The target is the HRDC domain-containing protein from Deinococcus, or possibly one domain of it: MPPPPSRARAKNTAILDRLRGSPLAASPLLAAEAGPPPNPDAAPQVAEALRELRRELSRESGHSAYVVYPNSALEALAQAQPRTLGALRGVPGLGEKRIAAYGERIVNAVNTALGD

The starting binder is an antibody Fv: VH: EVQLVESGGGLVQPGGSLRLSCAASGFTISLYPIHWVRQAPGKGLEWVARIVVSLNKIRYADSVKGRFTISADTSKNTAYLQMNSLRAEDTAVYYCAKNGPGSYTRELGVWGQGTLVTVSS VL: DIQMTQSPSSLSASVGDRVTITCRASQDLYKYSQNQLAWYQQKPGKAPKLLIYWATTLQSGVPSRFSGSGSGTDFTLTISSLQPEDFATYYCQQDRSSPYTFGQGTKVEIK

Structure prediction before any mutation:
């Protein structure tokens, strides 16, 4: 958990009043920065986008589909639906080498598939 | 291989309605965003609407919101633009377009030929 | 909404000239690790044709005399040596966020 948000707010009387009556575990400030939670209904669409991307990356790099990213990482990506490069670090099967090589393309494809 | 073909344009009076079709081939429309873009005679391009069929995520330009409805029939691999309460300023060639051609990139890489809608008394 | 302003609105040039068209966005177009800016060519009576996406990436099949540059809010399309088939209208478009707005267009005419 990062330190408390530093805004015109910690500073903000309205936020303090609401915190007394609301669970802080799902803080709106943290949720807004992390983006929308994964939508399980969208996982098949994201998975298809990642299969298409993997084909393209395999062709461009000359690496096999498995070397680009295996099906287990693809499935983890479809479930996690990472919206940022930073969110890729939490995805099983995506180490720093794959993130450096393909991460920007993955983030763009996920967000586009999600209609954003 | 990937193609979009618009149809359904024609002459209509102000206040009237018209439905445009965008028939897709070479890909499955439920898996990709489909856009409508229009161009008034002698004018520039104006984005109108987009649908992500499988997620039923829809966006409209403010100029058409409430009057136009984008939809799709996956069994026919066809998107539609239902245009109601038409005005003279809706006169344009209407294009449908697909995102890509890269893997889920956002640019409009595939366009139909367009269909002309004329709204005139 | 993100406004897109192209400059110039029109230009006259000769075959072989270097042509530069600019596009300015009212907001930063960087999103999802890319500059979300595309360039299109349109000839009379035809649908637009994609030239460049992500500001600098040339679409397959587009001649290498076309190039894109810029980032953030300021972008440029360059035709290094204008050919007879390049007389057309050129549009930029942001695809960062809805509504996915186009510039007003730049008409390139033969001198």
């Amino acid at each position: 958990m990062p330190p408390p948000p530093s805004r015109a707010r910690a500073k903000n009387t309205a936020i303090l009043d609401r915190l007394r009556g609301s669970p802080l575990a799902a803080s709106p400030l943290l949720a807004a920065e992390a983006g929308p939670p994964p939508n399980p209904d969208a996982a098949p669409q994201v998975a298809e986008a990642l299969r298409e991307l993997r084909r393209e990356l395999s062709r461009e790099s000359g690496h096999s589909a498995y070397v680009v990213y295996p099906n287990s990482a693809l499935e983890a990506l479809a479930q996690a639906q990472p919206r940022t490069l930073g969110a890729l670090r939490g995805v099983p099967g995506l180490g720093e080498k794959r993130i450096a090589a393909y991460g920007e393309r993955i983030v763009n494809a996920v967000n586009t598939a999600l209609g954003d | 291989e990937v193609q979009l073909v618009e149809s359904g344009g024609g002459l209509v009076q102000p206040g009237g309605s018209l439905r445009l079709s965008c028939a897709a081939s070479g890909f499955t429309i439920s898996l990709y965003p489909i856009h409508w873009v229009r161009q008034a005679p002698g004018k520039g391009l104006e984005w109108v609407a987009r649908i992500v069929v499988s997620l039923n995520k829809i966006r409209y330009a403010d100029s058409v919101k409430g009057r136009f409805t984008i939809s799709a029939d996956t069994s026919k691999n066809t998107a539609y633009l239902q245009m109601n309460s038409l005005r003279a300023e809706d006169t344009a060639v209407y294009y449908c377009a697909k995102n890509g051609p890269g893997s889920y990139t956002r640019e409009l890489g595939v366009w139909g030929q367009g269909t002309l809608v004329t709204v005139s008394s | 909404d993100i406004q897109m302003t192209q400059s110039p609105s029109s230009l006259s040039a000769s075959v072989g000239d270097r042509v530069t068209i600019t596009c300015r966005a009212s907001q930063d177009l960087y999103k999802y690790s890319q500059n979300q800016l595309a360039w299109y060519q349109q000839k009379p009576g035809k649908a637009p044709k994609l030239l460049i996406y992500w500001a600098t990436t040339l679409q397959s099949g587009v001649p290498s005399r076309f190039s894109g540059s810029g980032s953030g809010t300021d972008f440029t399309l360059t035709i290094s040596s204008l050919q007879p088939e390049d007389f057309a209208t050129y549009y930029c478009q942001q695809d960062r966020s809805s509504p996915y707005t186009f510039g007003q267009g730049t008409k390139v005419e033969i001198k």

The site is a largely helical surface formed by two stretches of the target, Ala42 to Glu56 and Glu104 to Leu114, together with the tail, Gly115 and Asp116. CDR-H3 spans both stretches, CDR-H2 holds the tail and the area around Gln45, and the light chain lies along the later helix. Binder residues carry H: or L: for the heavy or light chain, target residues have no prefix, and numbering is sequential along each chain. All structures and outcomes here come from computation, and none has been checked in the laboratory.

The first mutant, H:Y32F, is predicted to leave binding essentially unchanged. This CDR-H1 tyrosine only grazes Glu52, and phenylalanine makes no lasting contact, so the hydroxyl seems to contribute little at this stage. The starting sequence remains the working design.

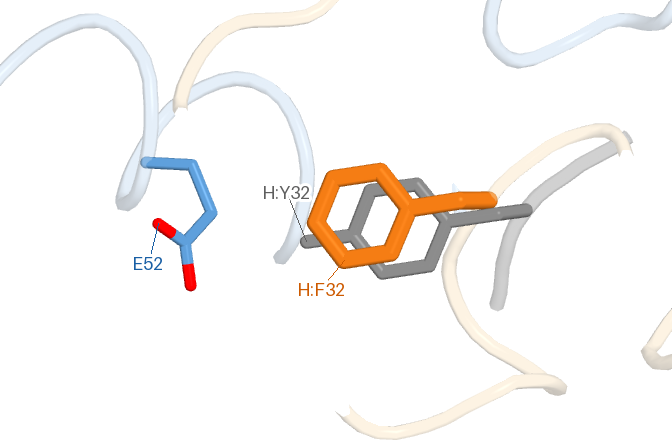
H:Y32F beside Glu52, with the old side chain in gray, the new one in orange and the target residue in blue. Only one of the repeated predictions is pictured each time, with dashes for its possible hydrogen bonds; the text counts only contacts that most of the models share.

H:S103K is predicted to impair binding severely. In CDR-H3, the serine rests against Leu53 and hydrogen-bonds to Glu56 through both backbone and side chain. With lysine, no reliable complex emerges. A positive charge might look attractive near a glutamate, but this long side chain probably cannot fit where the serine sits.

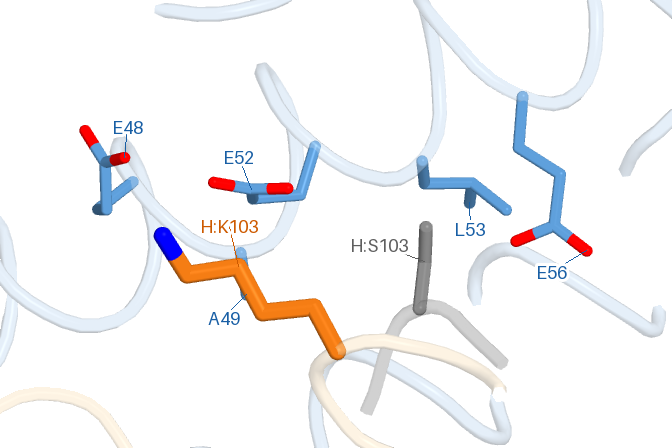
H:S103K laid onto the earlier design's pose, with target Glu52, Leu53 and Glu56.

L:Y32R is strongly disfavored by the calculation. The CDR-L1 tyrosine lies against Asn111 and Asp116, whereas the arginine mutant cannot be placed with confidence. A flat aromatic ring may suit this surface better than a flexible, charged chain.

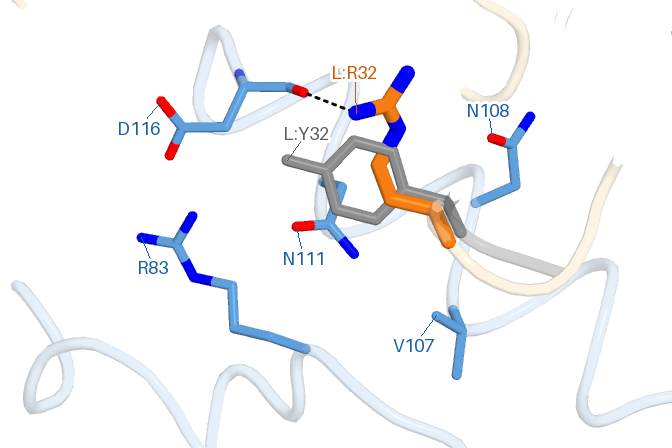
L:Y32R with target Arg83, Val107, Asn108, Asn111 and Asp116.

With H:R106D, predicted binding diminishes sharply. This CDR-H3 arginine leans on Thr112 and hydrogen-bonds to the backbone of Asp116. The mutant has no dependable pose to inspect, but aspartate lacks both the reach and the hydrogen-bond donors, and it would bring negative charge toward an acidic tail.

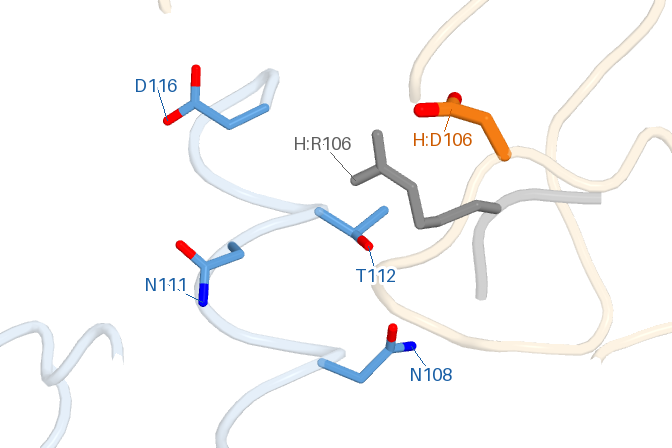
H:R106D laid onto the earlier design's pose, with target Asn108, Asn111, Thr112 and Asp116.

The CDR-H2 replacement H:R50L is predicted to impair binding greatly. The arginine touches Gly115 and hydrogen-bonds to its backbone, while the leucine mutant finds no convincing placement. A hydrocarbon side chain cannot make that bond, which plausibly helps hold the tail.

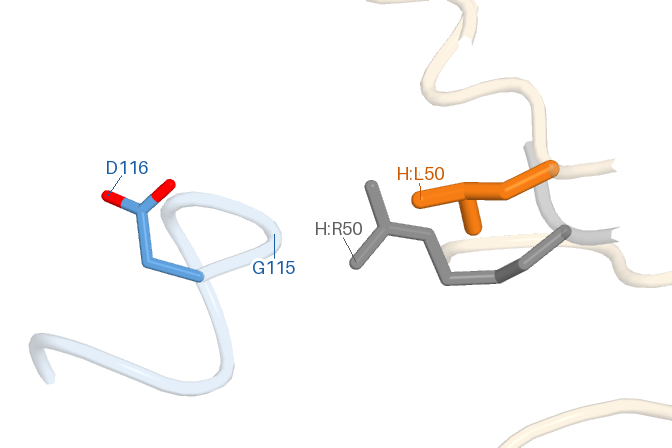
H:R50L next to target Gly115 and Asp116.

H:V52L is favored by the calculation and becomes the working design. The CDR-H2 valine only brushes Gln45, Ala113 and Gly115, and leucine adds an equally light touch on Leu114. Elsewhere, H:Tyr104 gains packing against Glu52. The larger side chain may subtly reseat the loops, but its own contacts do not explain the gain.

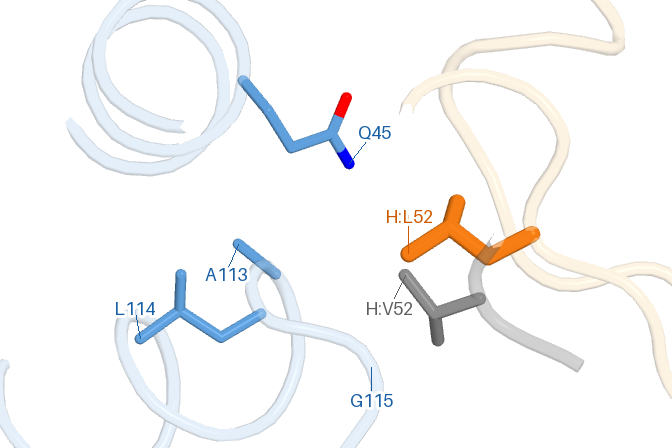
H:V52L among target Gln45, Ala113, Leu114 and Gly115.

H:T105R is predicted to boost binding and is carried forward. The CDR-H3 threonine hardly reaches Asn108 and Thr112, whereas arginine forms a salt bridge with Glu56, despite coming close to the target's own Arg105. Its neighbors adjust: the H:Ser103 side chain switches its hydrogen bond from Glu56 to Glu52, H:Tyr104 trades Ala49 and Thr112 for Leu53, and H:Leu31 picks up Glu48. The new pairing and these shifts apparently outweigh any repulsion.

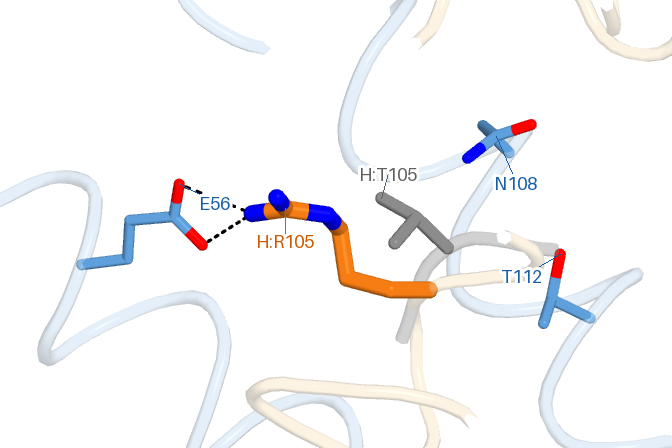
H:T105R with target Glu56, Asn108 and Thr112.

H:S54Y makes no appreciable difference to predicted binding, so serine stays. In CDR-H2, the serine hydrogen-bonds to Gln45. Tyrosine instead lies against Gln45 and bonds to the Ala113 backbone, while H:Leu31 loses Glu48 and H:Lys57 loses Gly115. The gains and losses seem to cancel.

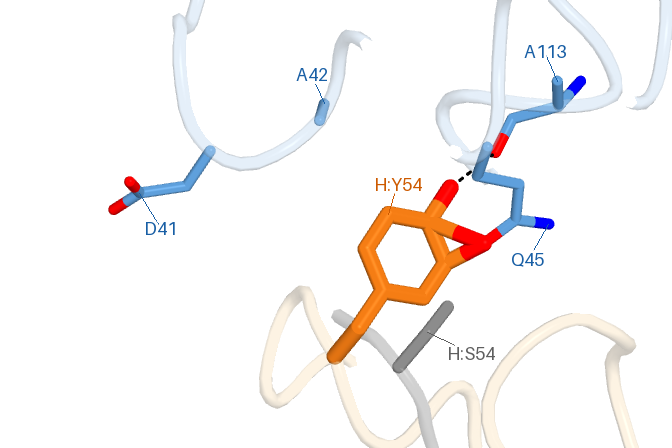
H:S54Y near target Asp41, Ala42, Gln45 and Ala113.

L:S33F is predicted to improve binding and joins the working design. The CDR-L1 serine meets only Glu104, but phenylalanine extends to Leu85 and Val107 as well. Covering these nonpolar side chains with a ring is the likely benefit. H:Tyr104 also regains Ala49, although H:Lys57 slips away from Gly115 and L:Gln34 from Asn108.

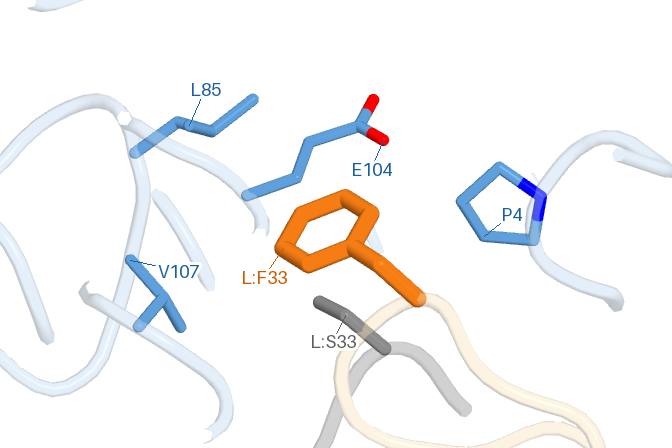
L:S33F with target Pro4, Leu85, Glu104 and Val107.

The calculation disfavors H:R106T. In the working design, the arginine packs against Thr112 and hydrogen-bonds to both that residue and the Asp116 backbone. Threonine scarcely reaches Thr112, and H:Tyr104 loses its packing against Glu56, though H:Lys57 recovers Gly115. Since a neutral replacement suffers too, the trouble with aspartate was probably more than repulsion: arginine's length and donor groups appear to matter.

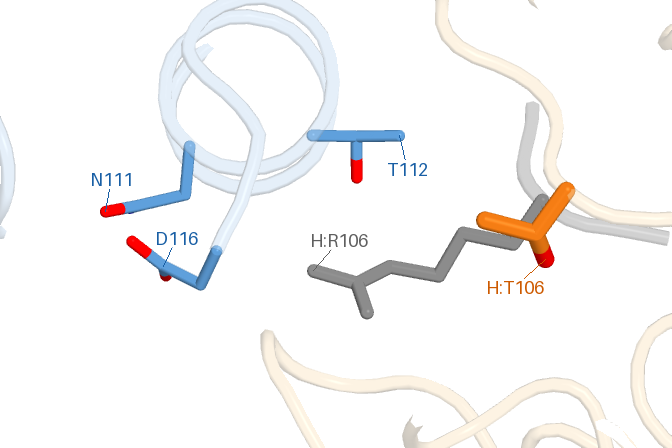
H:R106T beside target Asn111, Thr112 and Asp116.

Predicted binding holds about level with H:L55Y, which is not kept. The CDR-H2 leucine sits against Ala42 and Leu114. Tyrosine preserves both contacts, adds Asp41 and hydrogen-bonds to the Leu114 backbone. However, H:Leu31 gains Pro44 while giving up its packing and backbone hydrogen bond with Gln45, which may offset the local gain.

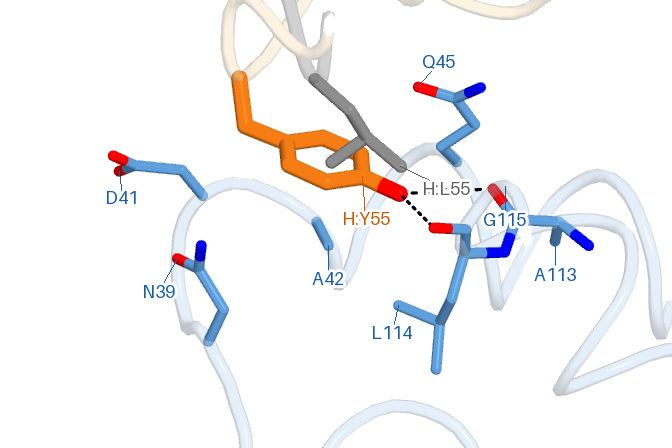
H:L55Y with target residues including Asp41, Ala42, Gln45 and Leu114.

L:Y32R, now made in the updated working design, is predicted to diminish binding. Here the tyrosine packs against Asn108 and Asn111 and hydrogen-bonds to the latter. Arginine keeps these contacts and adds a salt bridge to Asp116, and H:Lys57 regains Gly115. But the new charge sits near the target's Arg83, and H:Arg106 loses its hydrogen bond to Thr112. Those costs, perhaps with the loss of the ring, seem to exceed what the salt bridge offers.

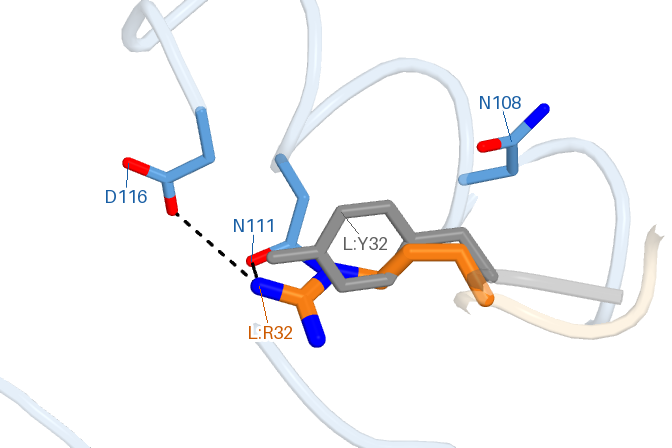
L:Y32R with target Asn108, Asn111 and Asp116.

L:F33G is predicted to impair binding. Without the ring, the contacts with Leu85 and Val107 vanish and only a faint touch on Glu104 remains. Packing is also lost at H:Leu31 and H:Tyr104, though H:Lys57 gains some. This supports the value of covering the nonpolar patch, although glycine may also loosen the loop.

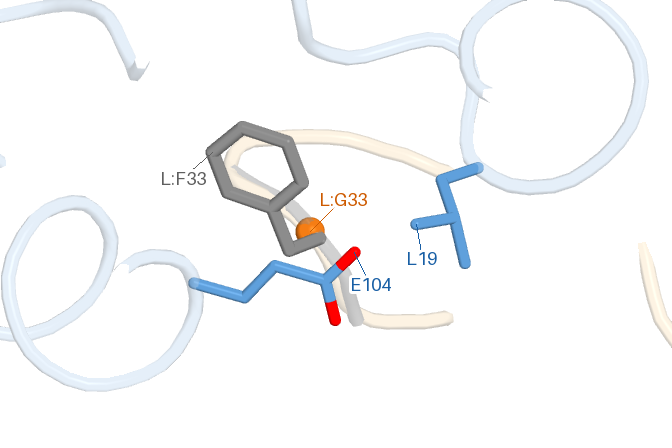
L:F33G with target Leu19 and Glu104, the old binder laid onto the new pose.

The calculation is indifferent to L:D28T, and aspartate is retained. Neither side chain at this CDR-L1 position keeps a steady hold on the target, which is presumably why removing the charge matters so little.

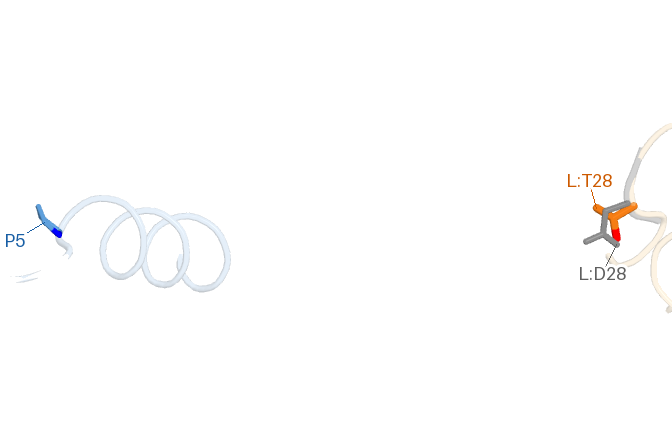
L:D28T shown with target Pro5.

The best design overall is H:V52L + H:T105R + L:S33F, predicted to bind far better than the start: VH: EVQLVESGGGLVQPGGSLRLSCAASGFTISLYPIHWVRQAPGKGLEWVARILVSLNKIRYADSVKGRFTISADTSKNTAYLQMNSLRAEDTAVYYCAKNGPGSYRRELGVWGQGTLVTVSS VL: DIQMTQSPSSLSASVGDRVTITCRASQDLYKYFQNQLAWYQQKPGKAPKLLIYWATTLQSGVPSRFSGSGSGTDFTLTISSLQPEDFATYYCQQDRSSPYTFGQGTKVEIK

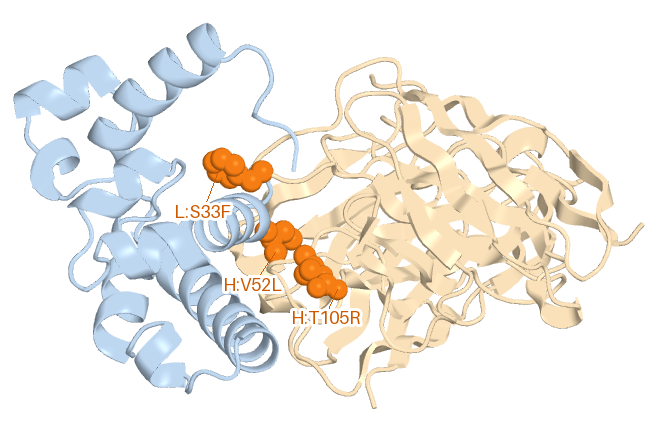
The whole final complex, with the target in pale blue, the binder in pale orange and the side chains that differ from the start as orange spheres.

Against this target, the predictions favor long, basic hydrogen-bond donors around the tail. H:Arg50, H:Lys57 and H:Arg106 engage the backbone from Leu114 to Asp116, and the lysine also pairs with the Asp116 charge. The acidic face at Glu52 and Glu56 suits a small polar H:Ser103, an aromatic H:Tyr104 spanning the helices and a positive H:Arg105. On the light chain, rings are preferred, with L:Tyr32 against Asn108 and Asn111 and L:Phe33 over Leu85 and Val107. H:Leu52 is favored over valine, for reasons that remain unclear.

Tyrosines in place of H:Ser54 or H:Leu55 bring no predicted net gain. The changes to avoid are shortening H:Arg50 or H:Arg106, stripping the ring from L:Phe33, and putting a long basic side chain in place of H:Ser103 or L:Tyr32 merely because an acidic residue lies nearby.